# Shaping a minibinder against a Cryobacterium Fic protein

The starting design is a 77-residue minibinder with three helices. It rests mainly its first and third helices against the target, a Fic family protein from Cryobacterium (the sequence may be one domain of it).

Target sequence: MADGLNLDAVLTMHRALLEKSNPLIVGRWRNEQVWIGGDSISPHNASFIPPHQDRVPEFMDDVMKFVRRSDLPVIAQVAIAHAQFETIHPFPDGNGRTGRALVQGMLRAGGVTKNVTVPVSAGLLGDTKGYFNALNAYRNGDVRPIIETMAEAAFAAVTNGRRLEKEITSITAGWDATVQARSSMPASCLSRQQADAIATGRRQNY

Starting binder: MKFFFGLNLGELADFFLFYFKKMKKEIEKEVEKSGRKDLEAISKALDKVKEKYKDDPFFRIIAKVAENELVNELLKQ

Structure prediction before any mutation:
Amino acid sequence: MADGLNLDAVLTMHRALLEKSNPLIVGRWRNEQVWIGGDSISPHNASFIPPHQDRVPEFMDDVMKFVRRSDLPVIAQVAIAHAQFETIHPFPDGNGRTGRALVQGMLRAGGVTKNVTVPVSAGLLGDTKGYFNALNAYRNGDVRPIIETMAEAAFAAVTNGRRLEKEITSITAGWDATVQARSSMPASCLSRQQADAIATGRRQNY
Amino acid sequence: MKFFFGLNLGELADFFLFYFKKMKKEIEKEVEKSGRKDLEAISKALDKVKEKYKDDPFFRIIAKVAENELVNELLKQ
């Protein structure tokens, strides 16, 4: 997928997501101006006005050049690329779903989702207010909230899988344990900052 | 506004990478001191480094990114 992450891949994702529901807009960038927030009829109270449609191809080319870098930490690269994609808003509709599909494609190419059960991109919608606030912060010049949101979603996806694996291993090892290993040690818990909301907390101290 | 963070993501990336490398190295040193290479060791190492930089939110975000990188490396096997 990393080899296939290019402008055509983005257009293909959009088509796959919207071809049945909105076949007239798939497969190409928007050819008209759009706005985010405010009144659906006019841009007067819009919270953000994306670039003019004539600039979309140029900005999308820059995004894909950025996506192809191999020297960046994957989660930060994914967060920035996602926020920039949503800021460009290259389609008349389906930008959110397409942008989250791109997140998943980048994470898979970077090897992050190989061993996770729940897509990291789905975790972004677990706090939609926080997610939208992070995108708005990016548009106002602050990259930190979207990086934090993405890192937390990725960590939650990983730690849920690891916690389940440890619980299964502990159960299967319980009978094989001789008299020495009966003490329950599910206290190998995650950090309180990133994992407490996922688990029942820090198993009452390590 | 420097719309889209300067219109050139490459410059943003280079600035971020400089600070990321420093923070990741600090976390790795703490993990090495623990003698373990599991998620708990990474989490504890992060807590120590984060306390050192607790008044600088920019470094905290970098530390979270470094944690994810280390966790991903752990799971690639």

On binder helix 1, L9, L12, A13 and F16 cover a largely hydrophobic surface that includes target F66, P73, I80 and I147, while binder D14 forms a salt bridge with target R69. On helix 3, I61 lies against target R144, I147 and E148, and binder K64 pairs with target E148 and E152.

All structures and binding outcomes here are computed, not measured. Each variant is compared with the parent sequence, meaning the best design so far.

## 1. What does K50F do on helix 2?

Result: Predicted affinity is lower.

Binder K50 has no stable contact with the target, and the phenylalanine variant cannot be placed reliably. The contacts do not explain this loss.

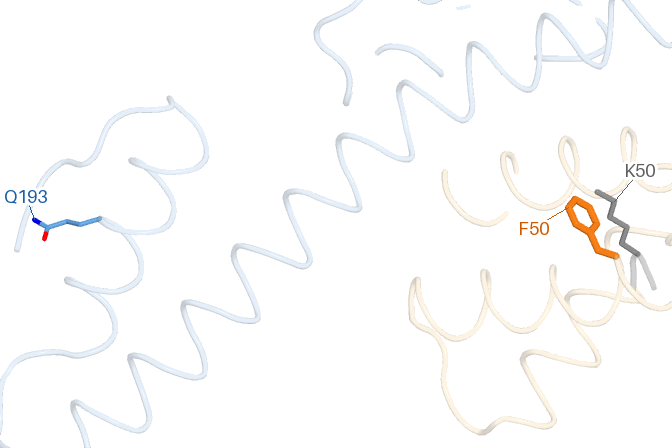
Binder K50F is shown with target Q193, with the old side chain gray, the new one orange and the target blue. Throughout, dashed lines are the polar contacts of just the one model drawn; the discussion ignores those that don't recur across predictions.

## 2. How do V65A and E69Q affect helix 3?

Result: Predicted affinity is much higher, and this variant becomes the parent sequence.

Binder V65 touches target P73 and A76, whereas the smaller alanine meets I75. Binder position 69 trades its contact with target P73 for a hydrogen bond to the backbone of V74.

The binder also shifts: its L12 and F16 reach target V143, and F16 exchanges target P73 for I80. Reduced bulk and a neutral amide may allow a better fit, but neither substitution is tested alone.

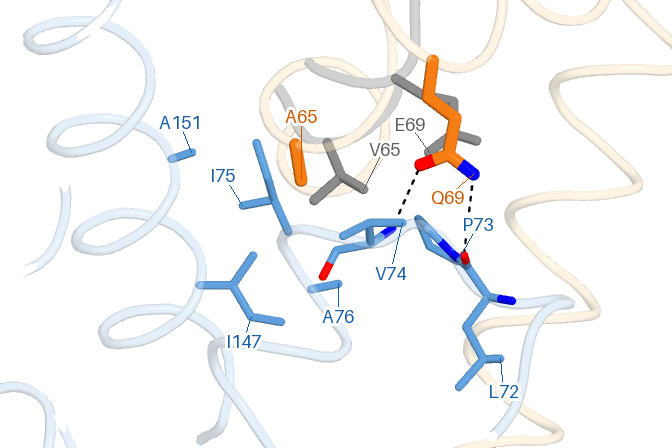
Binder V65A and E69Q are shown with target P73, V74, I75 and A76.

## 3. What happens with F5Y and Q69N?

Result: The pair gives much lower predicted affinity.

In the parent sequence, loop residue F5 touches target Y138, G141 and V143, while binder Q69 bonds to target V74. Tyrosine adds a hydroxyl, and asparagine shortens the amide's reach. Either could matter, but the variant has no reliable placement to inspect.

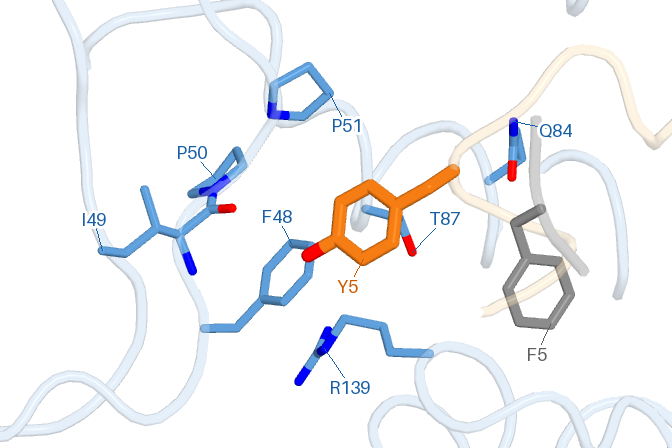
Binder F5Y is laid onto the earlier design's pose, with target F48, I49, Q84 and T87 drawn.

## 4. Do E40N and F58V change the picture?

Result: Predicted affinity is about the same, so the parent sequence stays.

Binder position 40 makes no lasting target contact in either form. Valine at 58 gives up phenylalanine's contact with target R144, and the binder shifts, losing some contacts with target V143 and A76. These losses appear tolerable.

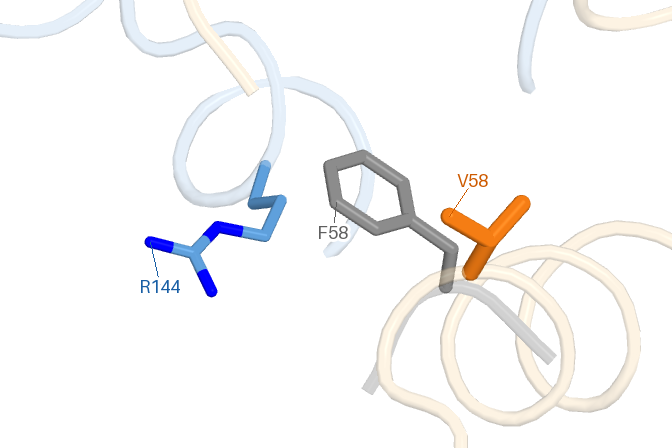
Binder F58V is shown with target R144.

## 5. What does A65P do within helix 3?

Result: With proline, predicted affinity is lower.

Binder P65 keeps the contact with target I75 and adds A151, but binder L12 and F16 lose target V143, and binder F58 loses target R144. Proline lacks the backbone hydrogen that helices use for bonding, so it may distort the helix or alter how it sits.

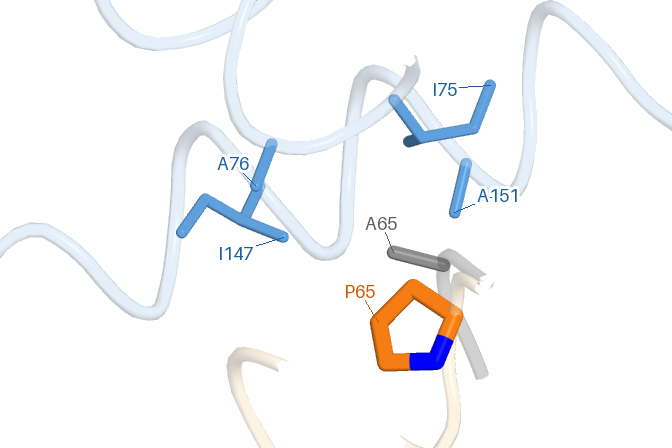
Binder A65P is shown with target I75, A76, I147 and A151.

## 6. How does I61L compare?

Result: Predicted affinity is essentially unchanged, and isoleucine is retained.

Leucine still meets target R144 and I147, but not E148. Binder K64 also loses its salt bridge to E148, and binder F58 loses target R144. Either branched hydrophobic side chain seems adequate here.

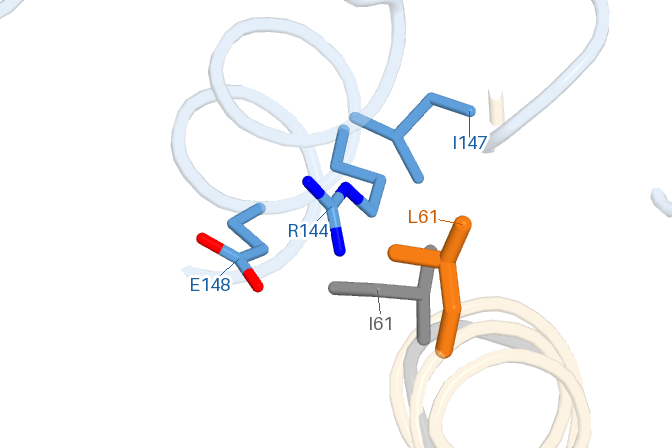
Binder I61L is shown with target R144, I147 and E148.

## 7. What follows from A66G?

Result: Predicted affinity is much lower.

Both residues only graze target P73. However, the binder shifts: its F3 loses a backbone hydrogen bond to target G141, and its F5 loses target Y138 and G141. Flexible glycine may loosen helix 3, with effects felt across the interface.

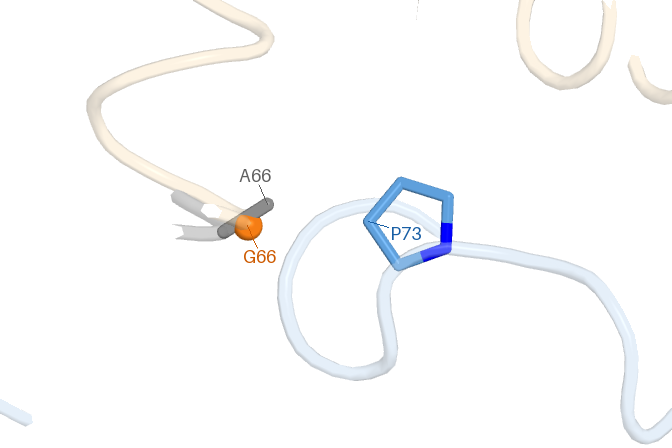
Binder A66G is shown with target P73.

## 8. How do F16Y and K44L fare together?

Result: This variant has much lower predicted affinity.

Binder F16 sits among target A76, I80, V143 and I147, while binder K44 has no persistent target partner. Burying a hydroxyl among those nonpolar residues could be costly. With two substitutions and no dependable model of the complex, the cause remains uncertain.

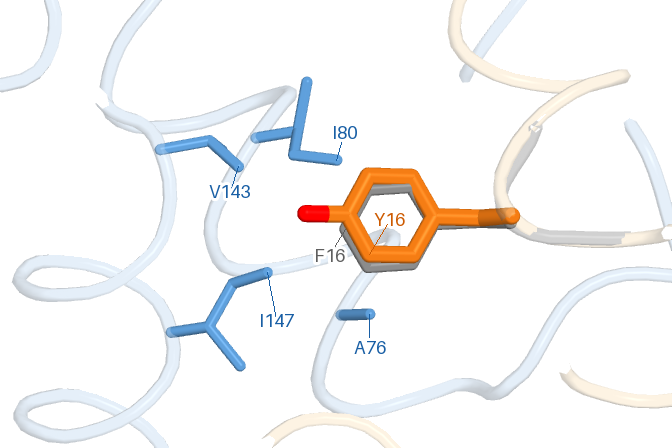
Binder F16Y is shown with target A76, I80, V143 and I147.

## 9. What does L17A do on helix 1?

Result: Predicted affinity is higher, and L17A joins the parent sequence.

Leucine presses against target D71, whereas alanine only brushes R69, D71 and L72. Binder F20 gains a contact with target L72, and binder Q69 settles against target V74. Trimming a greasy side chain beside an acidic loop residue may let other positions fit more closely.

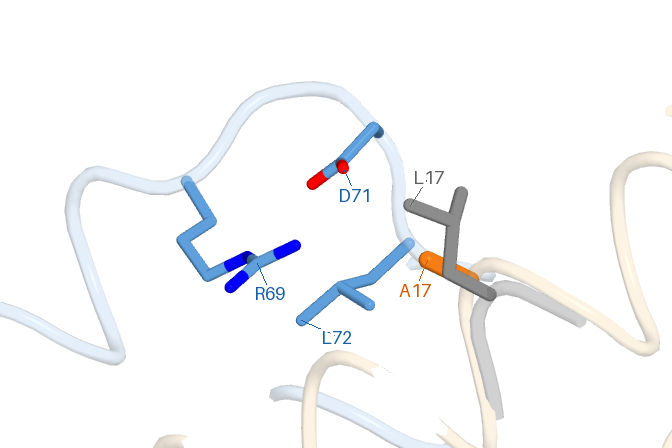
Binder L17A is shown with target R69, D71 and L72.

## 10. What comes of L9M and F16P?

Result: Together they leave predicted affinity much lower.

Methionine keeps leucine's contacts with target F66, I80 and Q84 and touches D62 and V63, but the backbone hydrogen bond to D62 disappears. Of phenylalanine's partners, proline keeps only target I147.

Binder L12 also loses target I80, and the salt bridge from binder D14 to target R69 breaks. Proline may disrupt helix 1, although methionine could contribute.

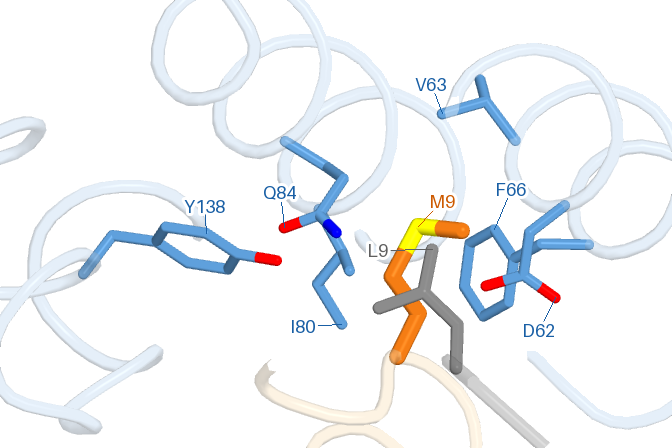
Binder L9M is shown with target D62, V63, F66, I80 and Q84.

## 11. What happens with N8Q and F16V?

Result: Predicted affinity is higher, and both substitutions enter the parent sequence.

The longer glutamine rests against target D62, which asparagine scarcely reaches. Valine leaves phenylalanine's site among target A76, I80, V143 and I147 for L72 and P73. Binder F20 gains target D71, and binder A66 closes on target P73. A snugger fit along this target loop may help, but the gain belongs to the pair.

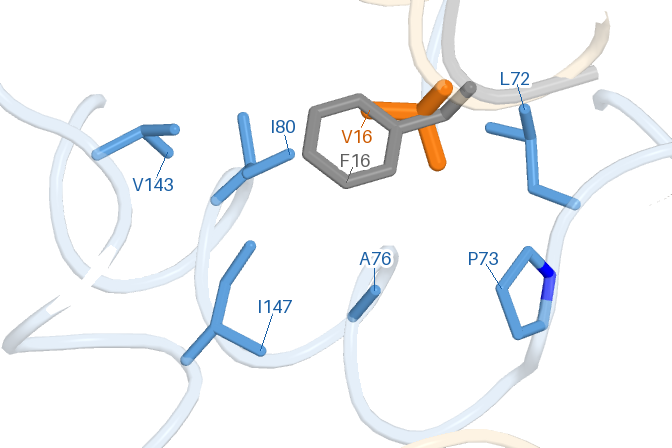
Binder F16V is shown with target L72, P73, A76, I80, V143 and I147.

## 12. How do A13Y and A65M affect the fit?

Result: Predicted affinity comes out much lower.

In the parent sequence, A13 nestles against target F66 and R69, and binder A65 against target I75. Larger side chains may crowd either site, though the variant cannot be positioned well enough to tell.

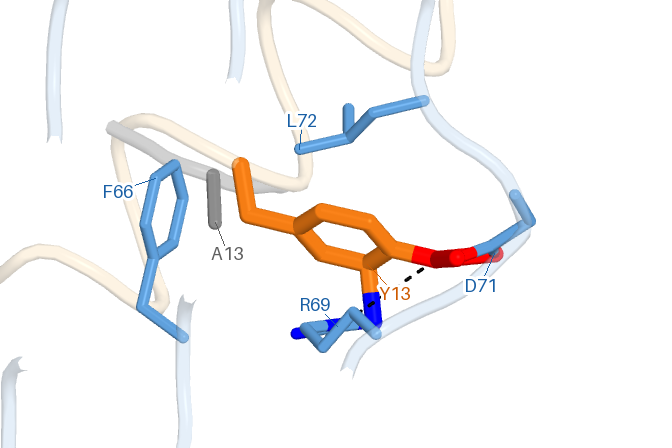
Binder A13Y is shown with target F66, R69, D71 and L72.

## 13. What difference does F58M make?

Result: Predicted affinity holds roughly steady, and the parent sequence keeps phenylalanine.

Methionine preserves the contact with target R144 and adds V143. Together with the earlier valine variant, this suggests that binder position 58 does not need an aromatic ring.

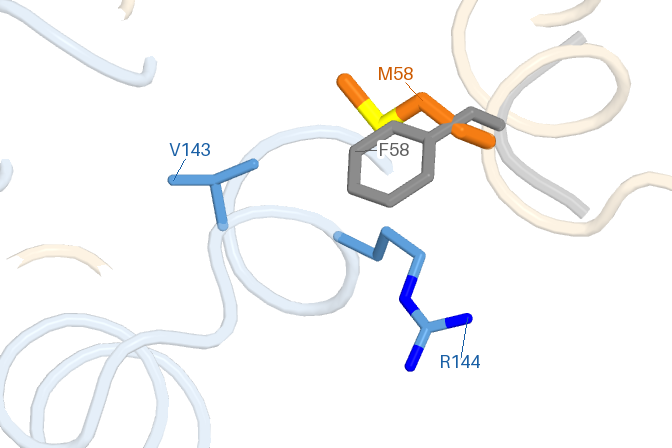
Binder F58M is shown with target V143 and R144.

## 14. What do F5L and L12E do together?

Result: For this pair, predicted affinity is much lower.

Binder F5 now only skims target Q84 and Y138, and its replacement meets T87. Binder L12 touches target I80 and V143, whereas glutamate finds no stable partner. Binder Q8 and A13 also lose target D62 and R69, respectively. A charge facing a hydrophobic patch is a plausible cause, but it is not tested alone.

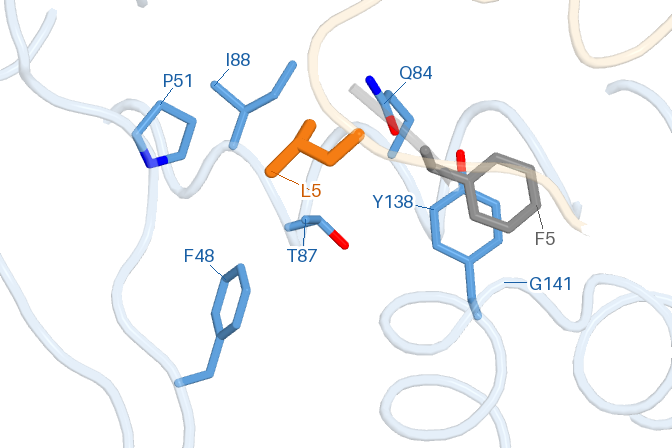
Binder F5L is shown with target Q84, T87, Y138 and G141.

## 15. How do A65V and Q69I compare?

Result: Predicted affinity is lower, and neither substitution is kept.

Valine adds target P73 and I147 to alanine's contact with I75. Isoleucine touches target P73, but its side chain cannot replace glutamine's hydrogen bond to V74. The missing bond, the extra bulk or both may outweigh the new contacts.

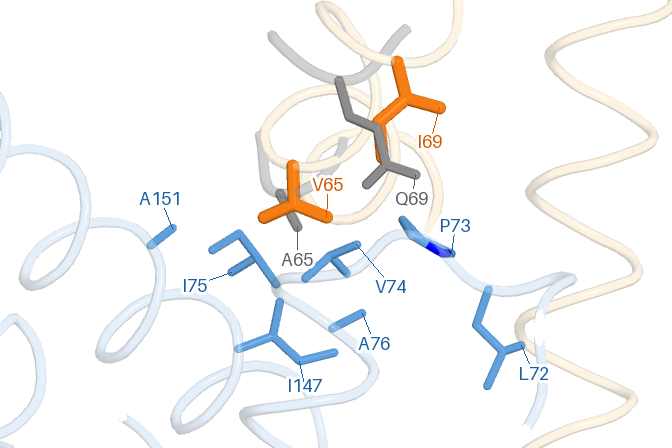
Binder A65V and Q69I are shown with target P73, V74, I75 and I147.

## What this target wants from a binder

The best design is variant 11, which carries N8Q, F16V, L17A, V65A and E69Q. Its predicted affinity is much higher than the starting design's, and its interface is modelled with confidence.

Final binder: MKFFFGLQLGELADFVAFYFKKMKKEIEKEVEKSGRKDLEAISKALDKVKEKYKDDPFFRIIAKAAENQLVNELLKQ

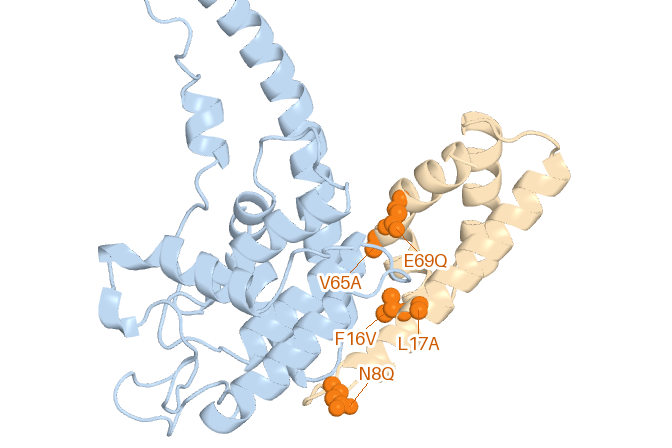
The final complex shows the target in pale blue and the binder in pale orange, with side chains that differ from the start as orange spheres.

The predictions favor hydrophobic side chains along helix 1: L9 and L12 around target I80, and V16 and F20 against target L72 and P73. On helix 3, either isoleucine or leucine at 61 suits target R144 and I147, while binder position 58 is permissive.

Polar contacts frame this core. The favored design has Q8 beside target D62, hydrogen bonds from binder Q69 and F3 to the backbones of target V74 and G141, respectively, and salt bridges from binder D14 to target R69 and from binder K64 to target E148 and E152.

Alanine is favored at binder positions 13, 17, 65 and 66, though the evidence at 13 comes only from a paired substitution. The predictions argue against proline at 65, glycine at 66 and phenylalanine at 50. Paired variants also caution against a charge at 12, tyrosine or proline at 16, bulk at 65, and asparagine or isoleucine at 69.